# A nanobody against a chagasin domain protein

The starting design is a nanobody that sits against the strands and adjoining loops of its target, a proteinase inhibitor I42 chagasin domain-containing protein from Flavobacteriaceae. All structures and changes in binding described here come from computation, not measurement.

Target sequence: MKHLKYLAVLCLLITISSCTSGPLTETDNNTTVEYQLDSPFQIQLEGDAQGKNKWVLQSEIEPVISLTDQNTKVENNKTIYTFNFKVNTDGEKNLVLSYQTEGLESKTFQVKVIAGTMGRILEE

Starting nanobody: QVQLQESGGGLVQAGGSLRLSCAASGSTSDILITGWYRQAPGKEREFVAGILVERLTHYADSVKGRFTISRDNAKNTVYLQMNSLKPEDTAVYYCAVVPFGSPDIVPDDPSQYKYWGQGTQVTVSS

Modelled complex:
């Protein structure tokens, strides 16, 4: 059993893989998250399968954060929206996406992102 | 706590234009929606326009195509450009804010707005 070597590698992998935490989802709505500089992170949100409405990034996030890519995919009779981001500089941003409907009503995803000073690596 | 100050109201002839400003101070990074409401004498406040953060705009049907809401983030200021003004647009105009973290967004529900300005009078003569 290589448990001591694996323990050290696991701690190093957790530290290095801080950029690979799972995507933020609707359960992270209205929360605060922290990331180190150069960390990628991802938001995944669901929409209706017909694609009549869409999730759209509404906040200005640069220069602290950049949106690097976005895509959609239909799965299990729903559309999955994926937004990929990268943390670039120290700062704090309120990140807001909306699911635009035809009425005045909108569903939102809101998260405060604390960037750069000390990203948190969760050990579990 | 967000403080709001409206300006730009006044007297204008029908068909004319005005631009209202809503300058925000205090915890301005926490603004989710800025909205404009108006109240004519003897009437209830009614929604005019709203902007979600910087981009997504909403308008009452009565002003659509004539009014434009916009935001200047550097100045923490939201504008209402009012063109083709009519006597029916005569009212006190209020800006209001829904704070970040508020659930369910209904821009034309005044109960969602936590902070309100003091208002600015717009009078449109025929």
């Amino acid at each position: 059993m290589k448990h001591l070597k694996y323990l050290a590698v696991l701690c190093l992998l957790i530290t290095i893989s801080s950029c690979t935490s799972g995507p933020l989802t609707e359960t992270d709505n209205n929360t605060t998250v922290e990331y180190q500089l150069d960390s990628p992170f991802q938001i995944q949100l669901e929409g209706d399968a017909q694609g009549k409405n869409k999730w759209v990034l509404q906040s200005e996030i640069e220069p602290v954060i950049s949106l690097t890519d976005q895509n959609t995919k239909v799965e299990n009779n729903k559309t999955i929206y994926t937004f990929n981001f990268k943390v670039n500089t120290d700062g704090e941003k309120n990140l807001v996406l909306s699911y635009q409907t035809e009425g005045l009503e909108s569903k939102t995803f809101q998260v405060k992102v604390i960037a750069g000073t000390m990203g948190r690596i969760l050990e579990e | 706590q967000v403080q709001l100050q409206e300006s730009g109201g006044g007297l204008v002839q029908a068909g004319g234009s005005l631009r209202l400003s809503c300058a925000a101070s205090g915890s301005t990074s926490d603004i989710l929606i800025t909205g404009w409401y108006r109240q004519a004498p003897g009437k209830e406040r009614e929604f005019v326009a709203g902007i979600l953060v910087e981009r997504l705009t909403h308008y009452a049907d009565s002003v659509k195509g004539r009014f434009t809401i916009s935001r200047d983030n550097a100045k923490n200021t939201v504008y209402l450009q009012m063109n083709s003004l009519k006597p029916e647009d005569t009212a006190v105009y209020y800006c209001a804010v829904v704070p970040f973290g508020s659930p369910d967004i209904v821009p034309d529900d005044p109960s969602q707005y936590k902070y309100w300005g003091q208002g600015t009078q717009v009078t449109v003569s025929s």

Numbering is sequential along each chain, with no antibody scheme. The binder's Leu32 in CDR1 and Phe100 in CDR3 share a patch around target Val96 and Gln110. CDR3 continues along the target strand, making backbone hydrogen bonds with Gln110 and Ser106, and reaches target Leu104. In CDR2, binder Val53 lies against target Ser59 and Val96, and binder Glu54 meets target Glu60. Each design is compared with the template, meaning the best design so far.

1. What does p.Ser102Gln do in CDR3? It is predicted to be neutral, so the template stays. Both residues hydrogen-bond to target Gln110 through their backbone, which may explain why the side chain matters little. Binder Pro103 gains hydrogen bonds with target Thr108 and binder Leu56 meets target Gln58, but with no net benefit.

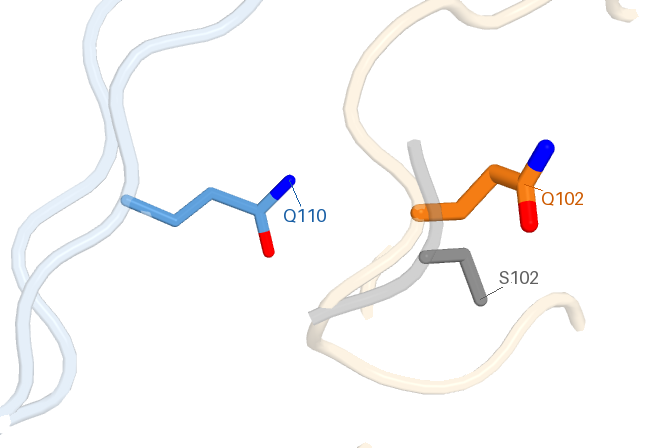
The mutation p.Ser102Gln beside target Gln110, with the old side chain in gray, the new one in orange and target residues in blue. Only one of the repeated predictions is pictured each time, with dashes for its possible hydrogen bonds; some don't hold up in repeat predictions, and the text doesn't count them.

2. How does p.Gly101Thr fare in the same loop? The result is a large predicted loss, and the template is kept. Gly101 makes a backbone hydrogen bond to target Gln110, whereas the threonine design has no reliable placement on the target. Glycine may allow a close approach or a backbone shape that a branched residue cannot match.

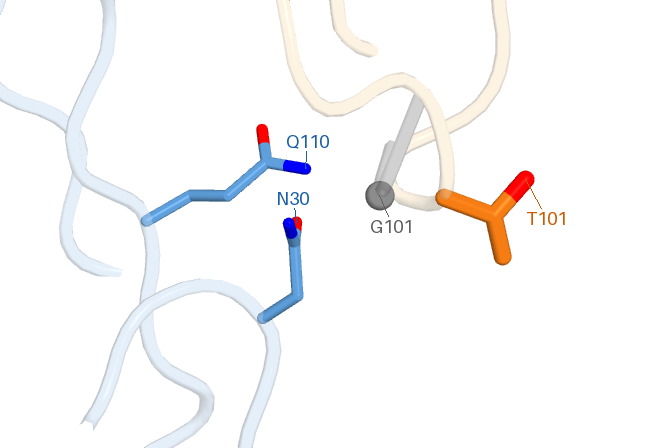
The mutation p.Gly101Thr with target Asn30 and Gln110.

3. What follows from p.Leu52Val in CDR2? The calculation disfavors it, leaving the template unchanged. Leu52 only grazes target Gln58, Ser98 and Thr108, and the shorter valine keeps just the light touch on Gln58. Leucine may usefully fill space or support the loop despite its faint contacts.

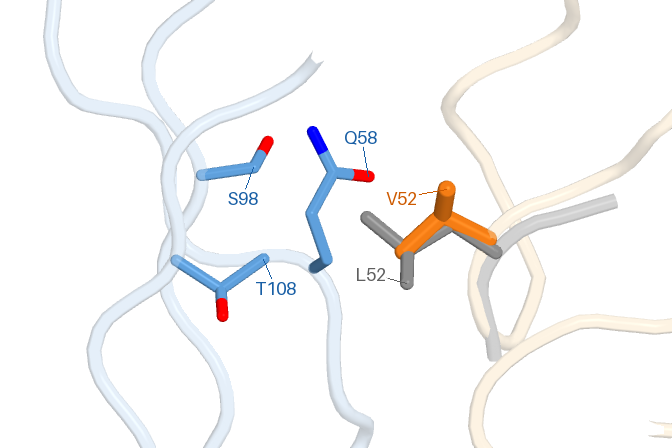
The mutation p.Leu52Val with target Gln58, Ser98 and Thr108.

4. And what of p.Leu52Ala? This design comes out behind in the prediction and is set aside. Alanine makes no consistent contact with the target, and binder Leu56 loses its packing against target Gln100. Both shorter residues fall short, suggesting that position 52 needs leucine's reach.

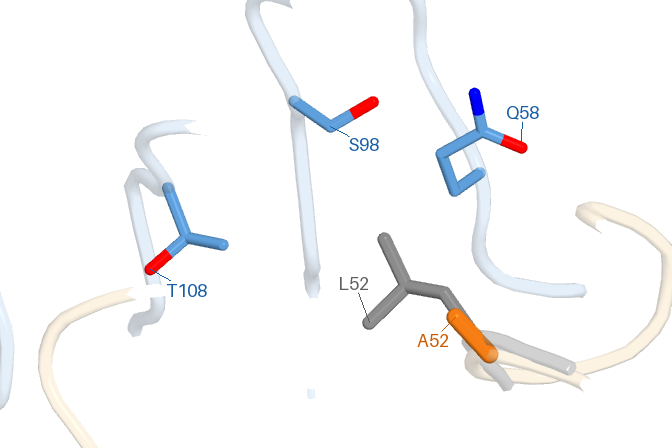
The mutation p.Leu52Ala with target Gln58, Ser98 and Thr108.

5. What happens with p.Val53Gly/p.Phe100Arg, spanning CDR2 and CDR3? The pair is predicted to be strongly deleterious and is not retained. In the template, Val53 rests on target Ser59 and Val96, and Phe100 on target Asn94, Val96, Gln110 and Val111. The new design cannot be placed with confidence. Removing one side chain and charging the other could both weaken the cover over Val96, but their effects cannot be separated here.

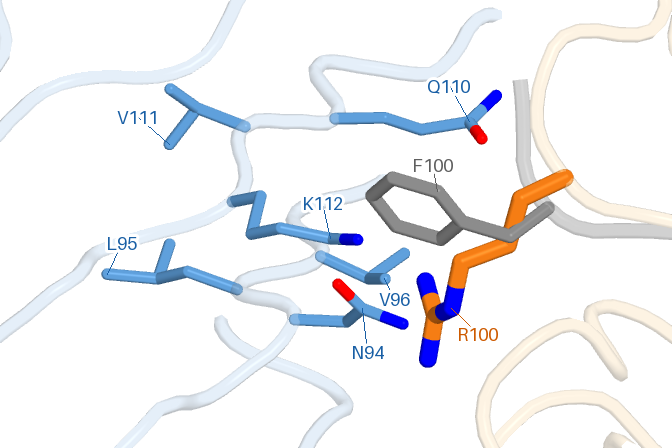
The mutation p.Phe100Arg, overlaid on the template's pose, with target Asn94, Val96, Gln110 and Lys112.

6. How does CDR2 respond to p.Val53Gln? There is a predicted gain, and this design becomes the template. Glutamine keeps valine's contact with target Val96, adds packing on target Gln58, and hydrogen-bonds to target Ser59 where valine merely packed. Binder Glu54 and Leu56 also engage Gln58, although binder Asn73 loses its hydrogen bond to target Glu60. A longer side chain with an amide tip seems to suit this boundary between a nonpolar patch and a polar loop.

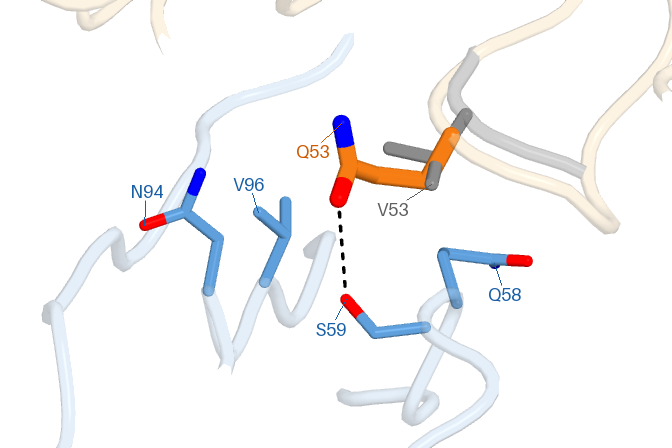
The mutation p.Val53Gln with target Gln58, Ser59, Asn94 and Val96.

7. What is the effect of p.Phe100Met in CDR3? It is favored by the calculation and joins Gln53 in the template. Methionine lies against target Asn94, Val96 and Gln110, just as phenylalanine does, so the contacts alone do not explain the gain. Its flexible, nonpolar chain may fit better than a rigid ring. The gain comes even though binder Asp104 now sits near the like charge of target Glu105.

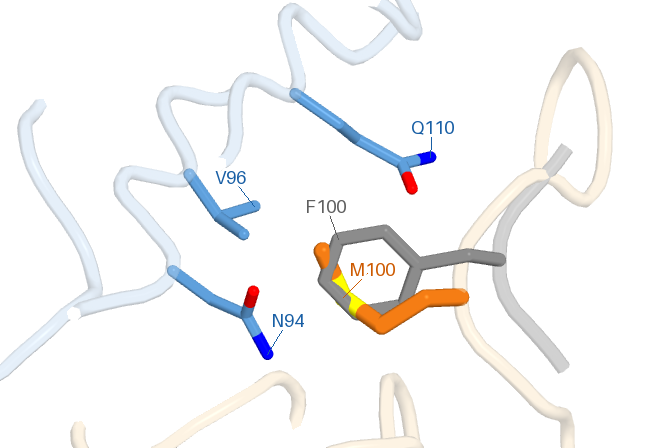
The mutation p.Phe100Met with target Asn94, Val96 and Gln110.

8. Where does p.Leu56Val, in CDR2, leave the design? It comes out far behind in the prediction, and the template stands. Valine still touches target Gln58 but lacks Leu56's backbone hydrogen bond to it. Binder Gln53 also loses its bond to target Ser59, and binder Glu54 its backbone pairing with Gln58. Branching next to the backbone may distort the loop, a cost that new packing between binder Asp104 and target Lys107 does not offset.

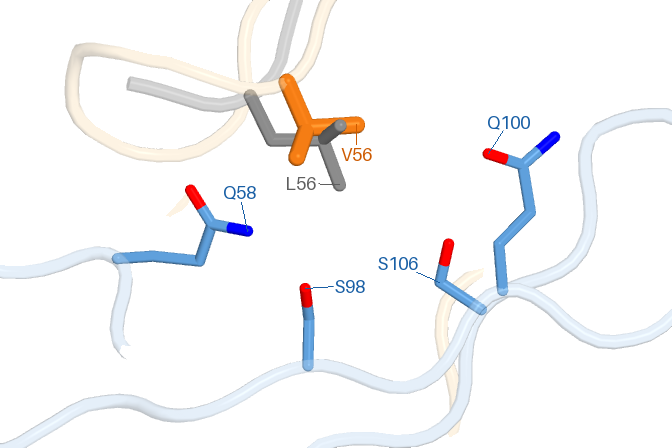
The mutation p.Leu56Val with target Gln58, Ser98, Gln100 and Ser106.

9. What comes of p.Glu54Phe/p.Gly101Gln, in CDR2 and CDR3? The calculation strongly disfavors the pair, so neither is kept. Glu54 hydrogen-bonds to the backbone of target Gln58 and Glu60, and Gly101 to target Gln110, but no dependable pose emerges once both are replaced. Phenylalanine would remove the charge clash with Glu60, yet it has no side-chain hydrogen-bonding group. Losing glycine could be enough, as design 2 suggests, so the effect at position 54 remains unknown.

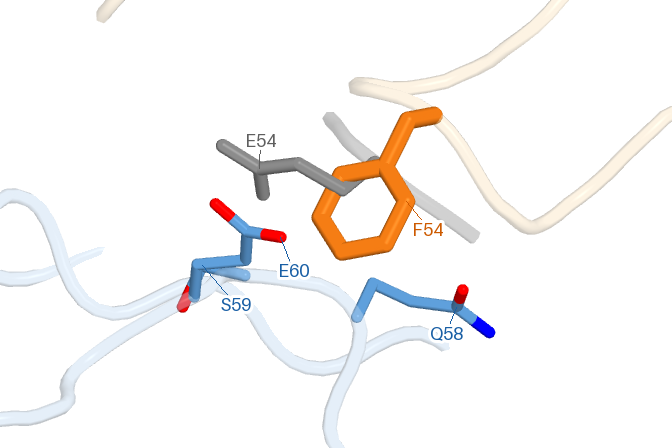
The mutation p.Glu54Phe with target Gln58, Ser59 and Glu60.

10. What does p.Asp108Tyr bring to CDR3? The prediction is essentially unchanged, and the template keeps its aspartate. Both side chains rest against target Leu104, while the like-charge contact between binder Asp104 and target Glu105 disappears. That such different residues perform alike suggests a tolerant position at the rim of the interface.

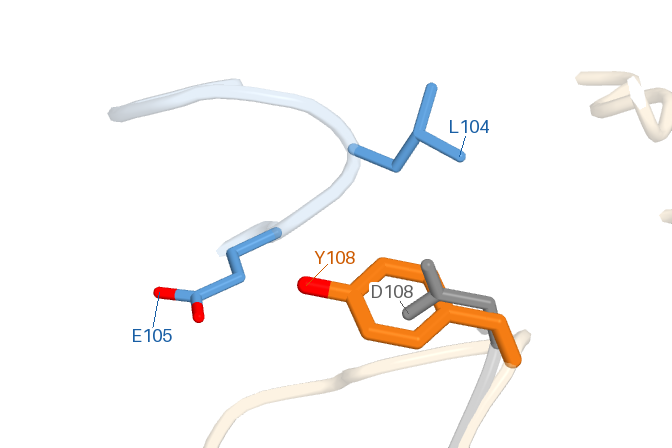
The mutation p.Asp108Tyr with target Leu104 and Glu105.

11. How does p.Leu32Tyr/p.Asp104Asn, in CDR1 and CDR3, compare? It gives a large predicted loss and is dropped. In the template, Leu32 nestles against target Val96 and Gln110, and Asp104 lies near target Glu105. The mutant has no trustworthy pose. Asparagine should ease the repulsion, which makes crowding by tyrosine the likelier cause, but this design isolates neither mutation.

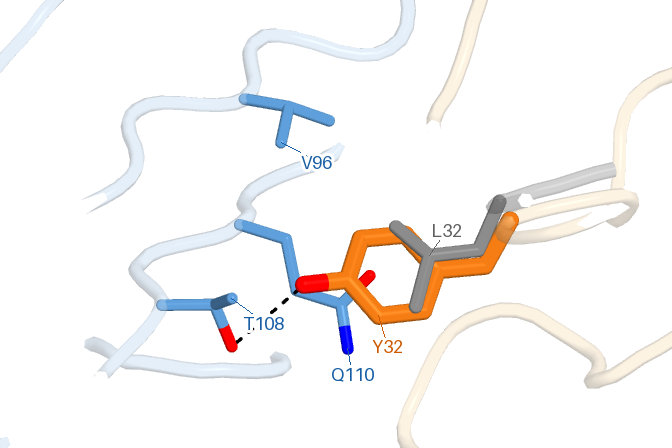
The mutation p.Leu32Tyr with target Val96, Thr108 and Gln110.

12. What about p.Leu32Asp on its own? It is predicted to be strongly deleterious, and Leu32 stays. Leucine's packing on target Val96 and Gln110 gives way to an uncertain placement of the whole binder. A short, charged side chain would probably shed water here without finding a partner. With design 11, this points to a need for a nonpolar residue of moderate size.

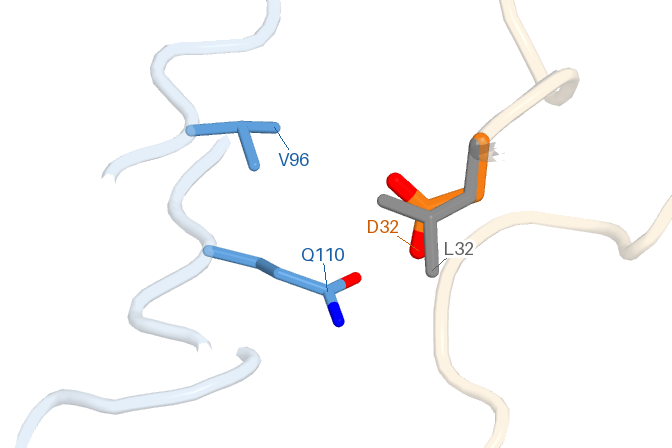
The mutation p.Leu32Asp, overlaid on the template's pose, with target Val96 and Gln110.

13. What does p.Arg55Gln change in CDR2? The calculation shows a loss, so the template is retained. Glutamine preserves the packing on target Gln58 but not arginine's hydrogen bond to the backbone of target Leu57. Binder Gln53 now only packs on target Ser59, and binder Glu54 loses its backbone pairing with Gln58. Arginine's long reach may hold this stretch in register.

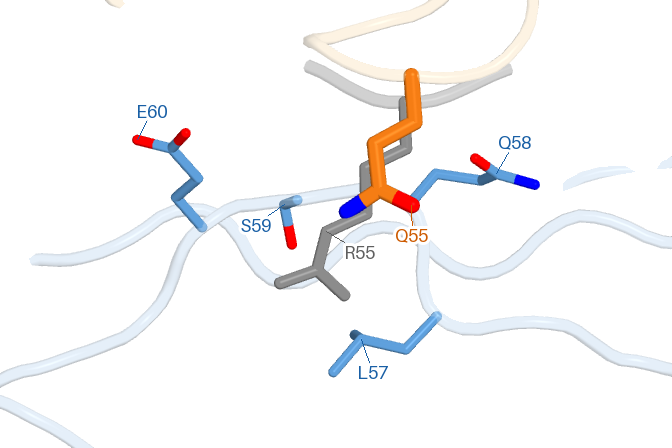
The mutation p.Arg55Gln with target Leu57, Gln58, Ser59 and Glu60.

14. How do the CDR3 neighbors p.Asp104Ile/p.Ile105Thr perform? Together they are predicted to be beneficial, and both enter the template. Ile104 packs against target Glu105, replacing a like-charge encounter. Thr105 keeps the backbone pairing with target Ser106 but gives up isoleucine's contact with target Thr108, and binder Gly101 gains a backbone hydrogen bond to target Asn30. Relief of repulsion is plausible, and threonine suits a strand-like backbone, but neither mutation can be credited alone.

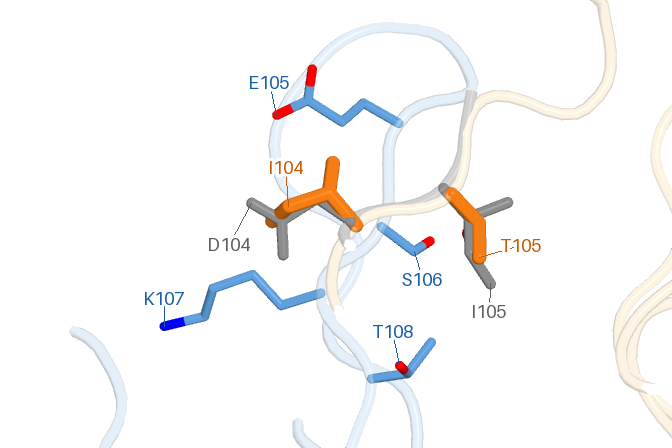
The mutations p.Asp104Ile/p.Ile105Thr with target Glu105, Ser106, Lys107 and Thr108.

15. What results from p.Met100Leu/p.Pro103Ala in CDR3? The pair comes out behind in the prediction and is not carried forward. Leu100 keeps methionine's contacts with target Asn94 and Gln110, but both it and binder Leu32 lose target Val96. Ala103 retains proline's backbone hydrogen bonds with target Thr108. Binder Gln53 loses its bond to target Ser59, while binder Asn73 regains one to target Glu60. Poorer cover of Val96 or a looser loop without proline could each be responsible.

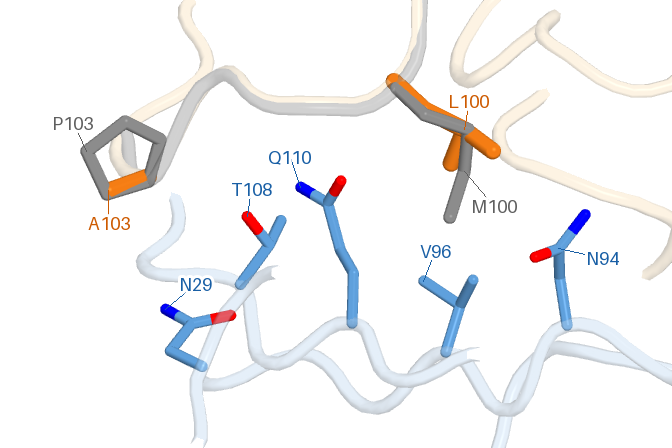
The mutations p.Met100Leu/p.Pro103Ala with target Asn94, Val96, Thr108 and Gln110.

16. What does p.Met100Arg do by itself? The predicted loss is large, and the template is unchanged. Methionine packs on target Asn94, Val96 and Gln110, while the arginine design finds no convincing pose. Both side chains are long and flexible, so the bulky, charged tip is the likely problem. Arginine here may also be enough to explain design 5.

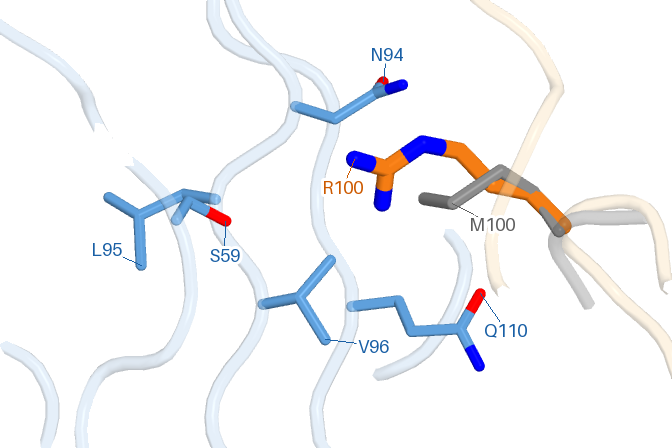
The mutation p.Met100Arg, overlaid on the template's pose, with target Asn94, Val96 and Gln110.

The best design overall is design 14, carrying p.Val53Gln/p.Phe100Met/p.Asp104Ile/p.Ile105Thr. It comes out far ahead of the start in the prediction, with a confidently modelled interface.

Final nanobody: QVQLQESGGGLVQAGGSLRLSCAASGSTSDILITGWYRQAPGKEREFVAGILQERLTHYADSVKGRFTISRDNAKNTVYLQMNSLKPEDTAVYYCAVVPMGSPITVPDDPSQYKYWGQGTQVTVSS

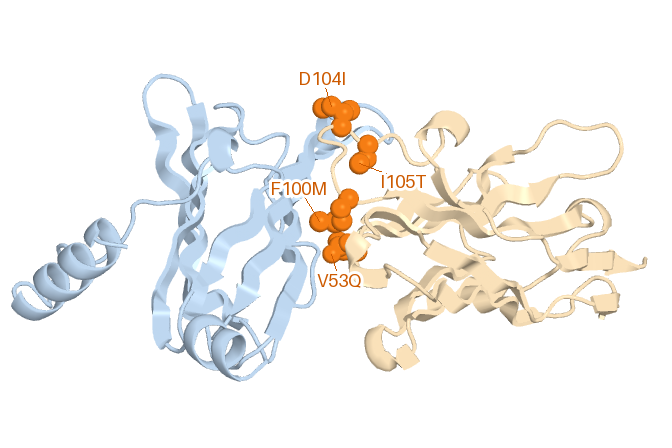
The whole final complex, with the target in pale blue, the binder in pale orange and the side chains that differ from the start as orange spheres.

Against this target, the predictions favor uncharged, nonpolar cover over target Val96 and Gln110, best supplied by binder Leu32 and Met100. They disfavor aspartate at 32 and arginine at 100. Along the target loop from Leu57 to Glu60, they favor the hydrogen bonds of binder Gln53 and Arg55, with Glu54 pairing through its backbone. Binder positions 52 and 56 do better with leucine than with the shorter residues tried.

In CDR3, the predictions favor glycine at 101 and a backbone that hydrogen-bonds along target Ser106, Thr108 and Gln110. Ile104 with Thr105 is favored as a pair, which avoids an acidic side chain beside target Glu105. Binder positions 102 and 108 appear more forgiving. The changes to avoid are those that add charge over the nonpolar patch, put a side chain at 101, or loosen CDR2's hydrogen bonds to the target loop.